Researcher: The target is a pyridoxamine 5'-phosphate oxidase N-terminal domain-containing protein from Chloroflexota.

Target sequence: MAVFTPEQEEYVRARQVCVLGTGKRDGSPQLSMVTYLYDGMYLLISTTRASAKYANARHQPSVAVLVPDGRKQVVVYGTAEILEGKERDAAIIAIRAHQGDPLPADYDLERFGRRLDELRRIVIRVTPERAFSND

Starting minibinder: MEDFEKAKKLVERMNERGIDLEEVIEVLSEKVPEDSEVFRKDFEKAKTDEEKIFFISEFVMFSKSPEEVLRVLRGFLS

Predicted structure:
């Protein structure tokens, strides 16, 4: 069963910024403004191992994503997984392209992975489960 | 234009004008220290102007605040 209506899917594919909601250990929410990509299956978010959103999503994988546009919004509930290694690398390349700042075509991909390791980069991959619009 | 290419063009222009790229690296390390620590070894080992241009361009590409780094770079040309 499709999680998004065609209108919701078009909406989510076309935007670059969202609010990620994660649960702290005590159950209280944490919100952060992040860039993302919806690739047709997953919402992909680049962050670091040092971030609260990483720590929260690791121990409480039920998350929410609000994609705003003025007064409009699509809210997505789903399950988070952490991508590392080659899967992370591919996800970040795609996110950068979506954000209008693609990796140079001839950039050494092995070097890219080492840089991301040095910067402690990871990707939060959200599998959408439910979506709600307010219009 | 991509941040890597913006940075590359700026630094190439600096190099053409005879600006010392070691000074550029040093100023970036001072003004953006949290971003520069990861690149310190590469900056120290860069032997050619071409390598320095590449590493500075990477620095901007991976920066958390690329617009701030680009502003610092533009300051060398004003």
């Amino acid at each position: 069963m499709a999680v998004f209506t065609p209108e919701q899917e078009e909406y989510v594919r076309a935007r670059q910024v969202c609010v990620l909601g994660t649960g702290k250990r005590d159950g209280s929410p944490q919100l952060s403004m992040v860039t993302y990509l919806y690739d047709g299956m997953y919402l992909l978010i680049s962050t670091t191992r040092a971030s609260a959103k990483y720590a929260n999503a690791r121990h409480q994988p039920s998350v929410a994503v609000l994609v705003p546009d003025g007064r409009k919004q699509v809210v997505v509930y789903g399950t988070a997984e952490i991508l590392e290694g080659k899967e992370r690398d591919a996800a970040i390349i795609a996110i950068r392209a979506h954000q209008g700042d693609p990796l140079p075509a001839d950039y050494d991909l092995e070097r890219f992975g080492r840089r991301l390791d040095e910067l402690r980069r990871i990707v939060i991959r959200v599998t959408p489960e439910r979506a709600f619009s307010n219009d | 234009m991509e941040d890597f290419e913006k940075a590359k063009k700026l630094v190439e222009r600096m190099n053409e004008r005879g600006i010392d790229l070691e000074e550029v690296i040093e100023v970036l390390s001072e003004k953006v220290p949290e971003d520069s620590e990861v690149f310190r070894k590469d900056f120290e080992k860069a032997k050619t102007d071409e390598e320095k241009i590449f590493f500075i361009s990477e620095f901007v590409m991976f920066s958390k605040s690329p617009e701030e780094v680009l502003r610092v770079l533009r300051g060398f040309l004003s």

All structures and binding effects here are computed predictions, not experimental measurements.

The binder's loop residue Glu2 rests against target Pro102. Does E2S tend to improve or spoil binding?

Modeller: It tends to improve predicted binding, so this design becomes the running best. Ser2 meets target Asp101 as well as Pro102. Removing a negative charge near that aspartate probably helps.

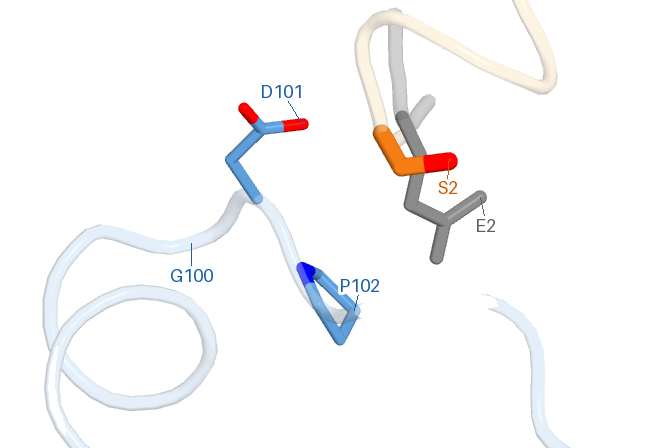
E2S beside target Gly100, Asp101 and Pro102, with the old side chain gray, the new one orange and target residues blue. Only one of the repeated predictions is pictured each time, with dashes for its possible hydrogen bonds; the text counts only contacts that most of the models share.

Researcher: Binder Glu26 in helix 2 and Asp35 in helix 3 make no lasting target contact. Will E26R with D35N let the binder engage more strongly?

Modeller: Yes, more strongly in the prediction, and both are carried forward. Arg26 stays off the interface, while Asn35 just brushes target Leu119. These contacts don't explain the gain, and neither mutation can be credited alone.

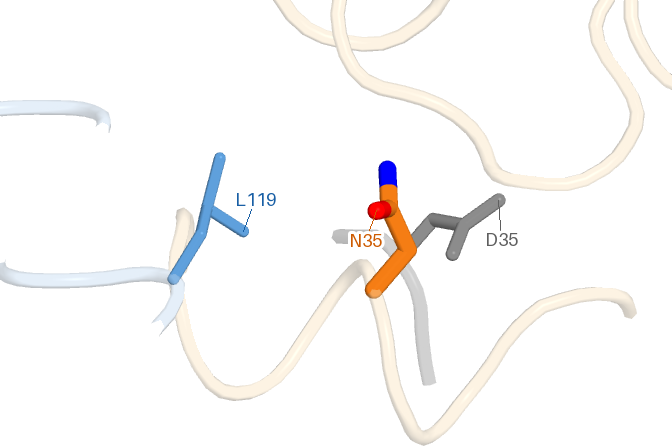
D35N beside target Leu119.

Researcher: Binder Phe4 in helix 1 lies on target Pro104, and Phe62 in helix 4 on target Phe112, Arg115, Leu116 and Leu119. Does F4M with F62D lose or gain affinity?

Modeller: It loses a great deal of predicted affinity, and no reliable bound structure emerges. A carboxylate among largely hydrophobic side chains is a likely cause, though F4M may contribute.

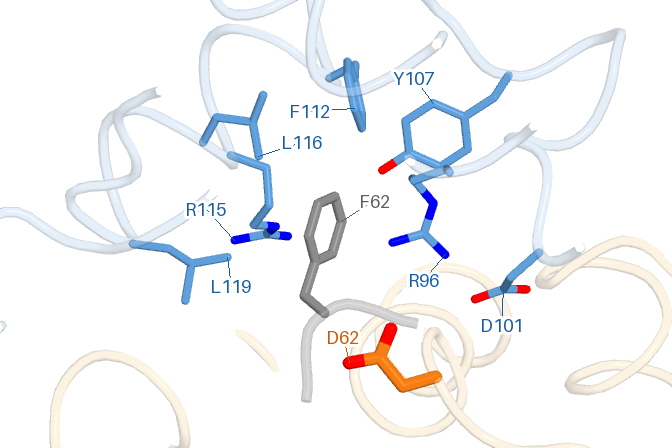
F62D laid onto the earlier pose, with target residues including Phe112, Arg115, Leu116 and Leu119.

Researcher: In binder helix 3, Val38 contacts target Glu118 and Leu119, and Phe39 contacts target Arg115. Would V38N with F39Y be a step backward?

Modeller: Yes, modelled binding worsens sharply. Tyr39 still meets Arg115, but Asn38 loses Leu119 and only grazes Arg115 and Glu118. A polar amide probably suits that leucine less than valine does, although the two mutations aren't separated.

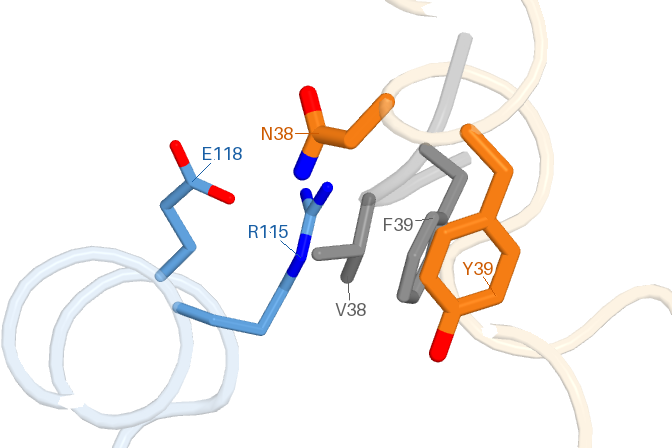
V38N and F39Y near target Arg115 and Glu118, with the old binder laid onto the new pose.

Researcher: Binder Asp42 in helix 3 forms a salt bridge with target Arg115. Would binding be better or worse after D42Y?

Modeller: Far worse, the prediction says. The binder can't be placed with confidence, so the new contacts are unknown. Tyrosine gives up the charge pairing and may be too bulky here.

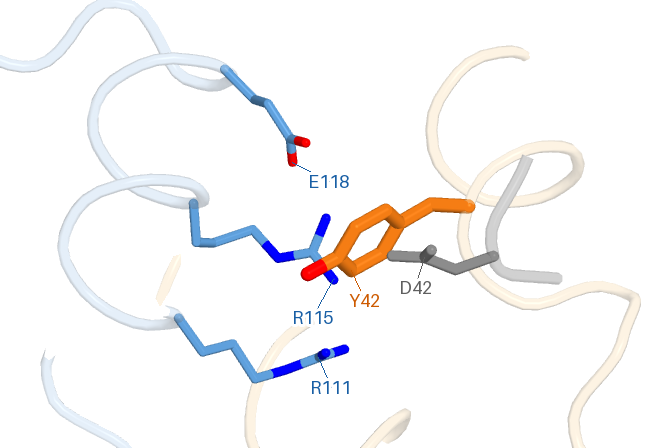
D42Y laid onto the earlier pose, near target Arg111, Arg115 and Glu118.

Researcher: Binder Asp3 in helix 1 makes a backbone hydrogen bond to target Asp101, with the two acids close together. Does D3A tend to improve or spoil binding?

Modeller: It is predicted to improve it, and joins the running best. Ala3 keeps the backbone hydrogen bond without the charge, which probably relieves repulsion.

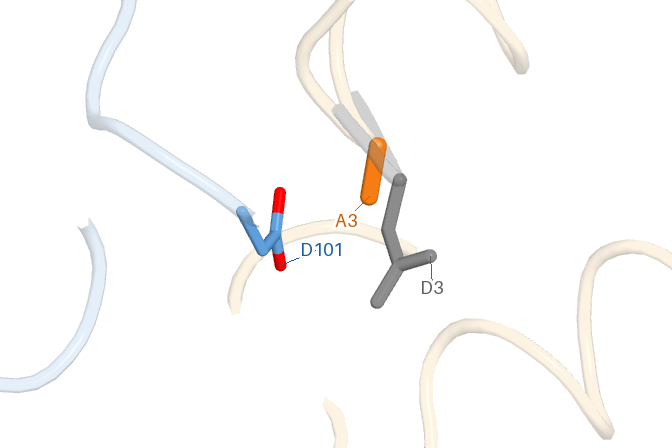
D3A beside target Asp101.

Researcher: Binder Phe62 now nestles among target Tyr107, Phe112, Arg115, Leu116 and Leu119. Will F62E let the binder engage more strongly?

Modeller: No, much less strongly in the model. Glu62 forms a salt bridge with target Arg121, but of its former partners keeps only Leu119. The charge pair apparently can't repay the lost aromatic packing.

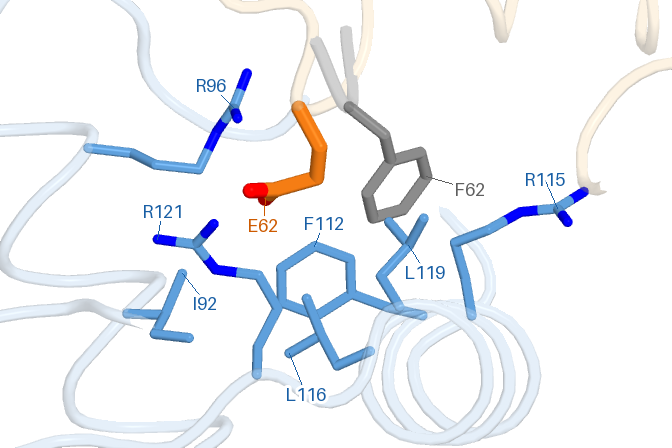
F62E with target residues including Phe112, Leu116, Leu119 and Arg121.

Researcher: F62W puts a larger aromatic against those same target residues. Does it lose or gain affinity relative to the running best?

Modeller: Computed affinity falls steeply. Trp62 keeps target Leu116 and Leu119 and reaches Ile92 and Arg121, but leaves Tyr107, Phe112 and Arg115. The binder shifts, and its Ala3 loses the hydrogen bond to target Asp101. The indole may be too large to sit where the phenyl ring does.

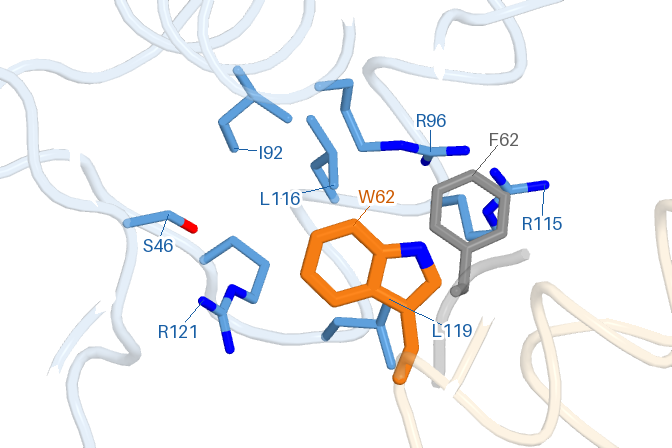
F62W with target residues including Ile92, Leu116, Leu119 and Arg121.

Researcher: Binder Glu58 in helix 4 hydrogen-bonds to target Tyr107 and pairs with Arg111 and Arg115. Binder Ser2 now touches target Pro104, and Pro66 in helix 5 skims target Asp101. Would S2D, E58D and P66I together be a step backward?

Modeller: Yes, a large one in predicted binding, with no dependable placement of the binder. The shorter Asp58 may fall short of its partners, and Asp2 returns an acid near target Asp101, but the blame can't be divided among the three.

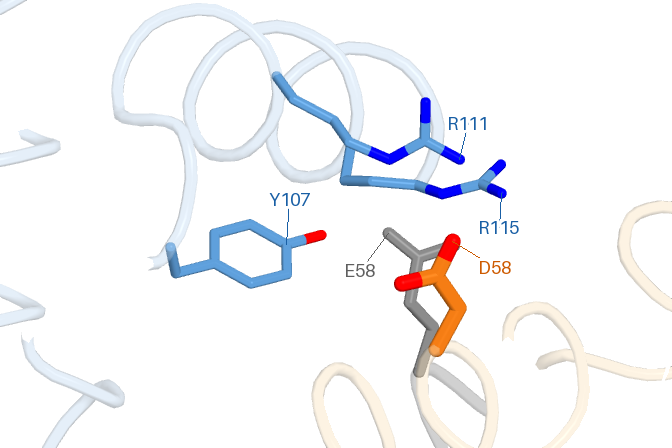
E58D laid onto the earlier pose, near target Tyr107, Arg111 and Arg115.

Researcher: Binder Phe54 in helix 4 leans on target Arg111. Would binding be better or worse after F54H?

Modeller: Worse, as modelled. His54 makes only glancing contact with Arg111. Its smaller, more polar ring probably covers the arginine less well.

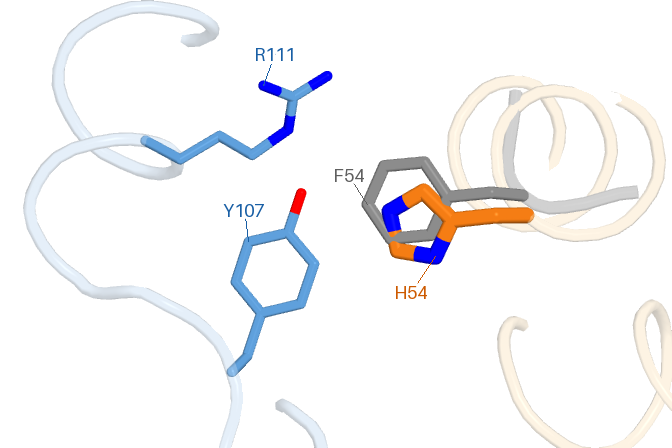
F54H beside target Tyr107 and Arg111.

Researcher: Back at binder Phe62, with its ring against target Tyr107, Phe112, Arg115 and the two leucines, does F62P tend to improve or spoil binding?

Modeller: It is expected to spoil it badly, and the bound arrangement is uncertain. Proline removes the aromatic surface and, lacking a backbone NH, may also disturb helix 4.

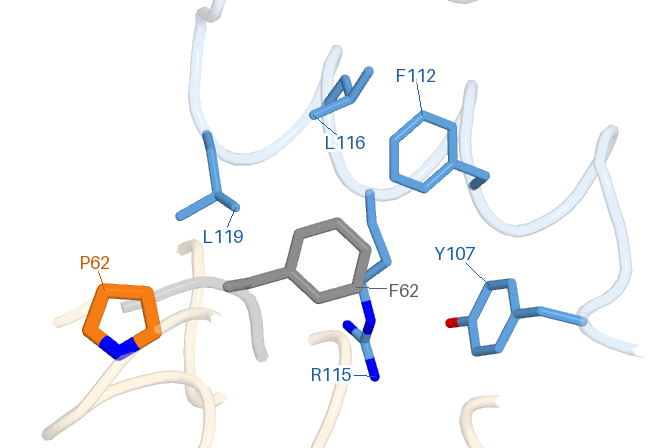
F62P laid onto the earlier pose, among target Tyr107, Phe112, Arg115, Leu116 and Leu119.

Researcher: Binder Phe55 in helix 4 only grazes target Arg111 and Arg115. Will F55R let the binder engage more strongly?

Modeller: No, far less strongly by prediction. Arg55 lies against Arg111, and repulsion between the positive charges likely outweighs the contacts gained elsewhere.

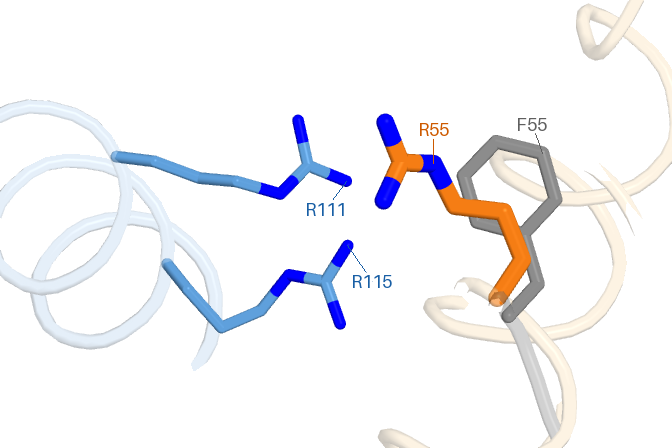
F55R beside target Arg111 and Arg115.

Researcher: Binder Arg13 in helix 1 has no steady target partner, Val38 meets target Glu118 and Leu119, and Phe62 fills the patch around target Phe112. Does combining R13E, V38F and F62L lose or gain affinity?

Modeller: It loses heavily in predicted affinity. Glu13 stays off the interface, while Phe38 keeps Leu119 and adds a backbone hydrogen bond to target Arg115. Leu62 holds target Arg115 and Leu119 but misses Tyr107, Phe112 and Leu116. An underfilled patch is a plausible cause, though the other mutations may matter too.

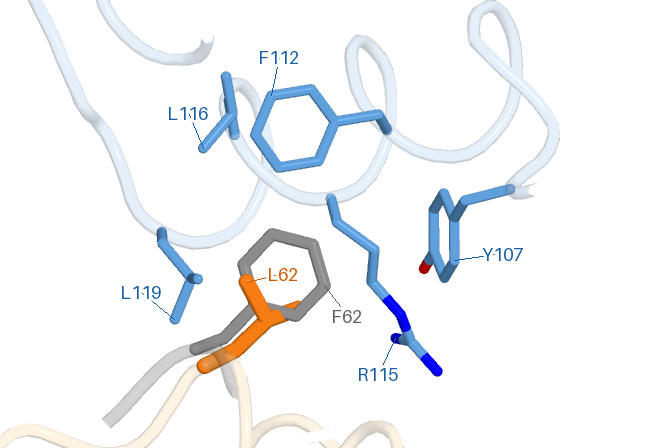
F62L among target Tyr107, Phe112, Arg115, Leu116 and Leu119.

Researcher: Beside Phe62 and its patch, binder Met61 makes a backbone hydrogen bond to target Arg96 and lies across Leu103, Pro104 and Tyr107. Binder Ser2 also touches Pro104. Would S2T, M61V and F62W together be a step backward?

Modeller: Yes, computed binding worsens greatly. The binder moves, and Thr2 hydrogen-bonds to target Asp101. Val61 touches only target Arg96, and Trp62 again trades the target's aromatic residues for Arg121. F62W alone also brings a shift and a large loss, so the cost of the other two is unclear.

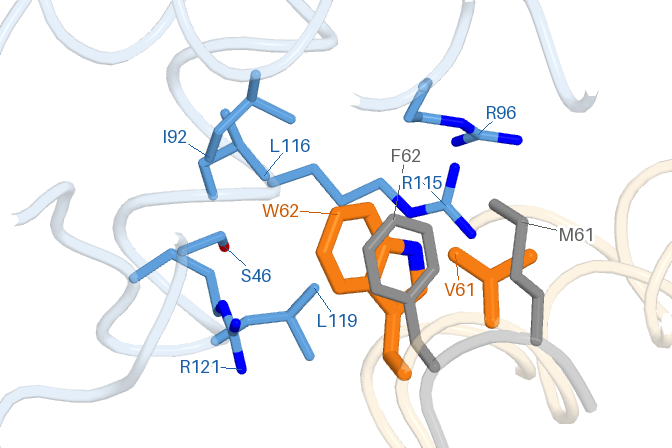
F62W and M61V near target residues including Arg96, Leu116, Leu119 and Arg121, with the old binder laid onto the new pose.

Researcher: Binder Asp42 pairs with target Arg115. Would binding be better or worse after D42E?

Modeller: Much worse in the model, even though Glu42 bridges both target Arg111 and Arg115. The binder shifts, so Ala3, Phe4 and Phe54 lose target Asp101, Pro104 and Arg111 respectively, and binder Glu5 approaches the like charge of Asp101. The longer side chain may gain its salt bridge at the expense of the overall fit.

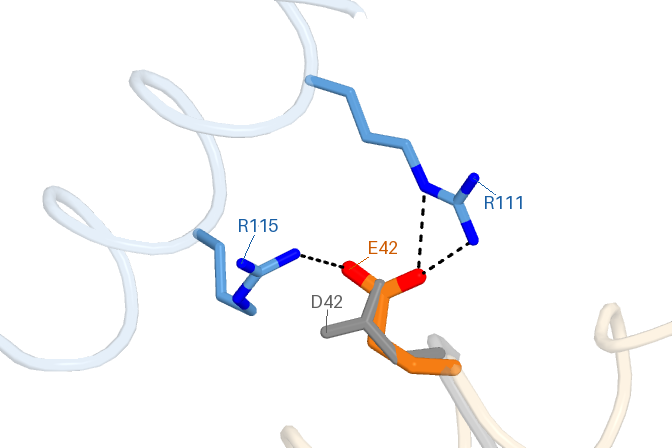
D42E near target Arg111 and Arg115, with the old binder laid onto the new pose.

Researcher: Given binder Phe55's light contact with target Arg111 and Arg115, does F55A tend to improve or spoil binding?

Modeller: It seems to do neither in the prediction, so the running best stays as it is. Ala55 makes no lasting target contact, which suggests the ring adds little to the interface.

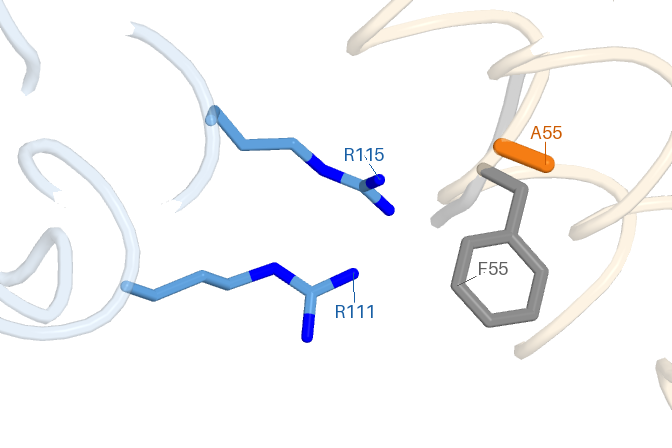
F55A beside target Arg111 and Arg115.

Researcher: Binder Ala3 has its backbone hydrogen bond to target Asp101, Leu10 in helix 1 has no steady target contact, and Phe55 skims those two arginines. Will A3S, L10A and F55I let the binder engage more strongly?

Modeller: Yes, more strongly as predicted, and all three are kept. Ser3 retains the backbone bond and adds another hydrogen bond to Asp101. Ala10 stays off the interface, and Ile55 just reaches target Arg115. Binder Asn35 and Phe39 settle against target Leu119 and Phe54 regains target Tyr107, while Met61 loses target Pro104. The serine hydroxyl may help, but its effect isn't isolated.

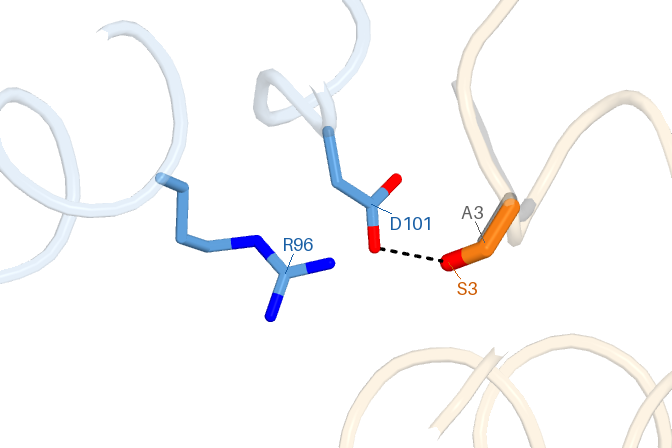
A3S beside target Arg96 and Asp101.

Researcher: Which design is best overall?

Modeller: The one carrying E2S, D3S, L10A, E26R, D35N and F55I relative to the start. It is predicted to bind far better than the starting binder, with a confidently modelled interface.

Its sequence: MSSFEKAKKAVERMNERGIDLEEVIRVLSEKVPENSEVFRKDFEKAKTDEEKIFIISEFVMFSKSPEEVLRVLRGFLS

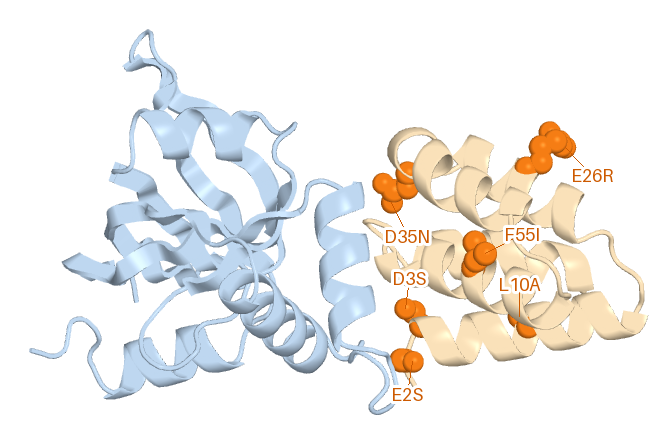
The whole final complex, with the target pale blue, the binder pale orange and side chains that differ from the start as orange spheres.

Researcher: What does this target want from a binder?

Modeller: The predictions favor phenylalanine at binder position 62, against target Tyr107, Phe112, Arg115, Leu116 and Leu119. Every design replacing it fares far worse, even with tryptophan. They also favor phenylalanine over histidine at binder position 54, beside target Arg111. Binder Phe4, Val38, Phe39 and Met61 supply further hydrophobic packing, though they are changed only in combinations, so their individual worth is less certain.

Facing target Arg111 and Arg115, the predictions favor acids of a particular length: aspartate at binder position 42 and, less certainly, glutamate at 58. Nearby position 55 accepts phenylalanine, alanine or isoleucine, but arginine is strongly disfavored. Near target Asp101, small neutral residues are preferred to acids at binder positions 2 and 3.

Overall, the predictions favor avoiding like charges across the interface, charged groups or proline in the hydrophobic patch, and larger side chains that gain a local contact while displacing the rest of the binder.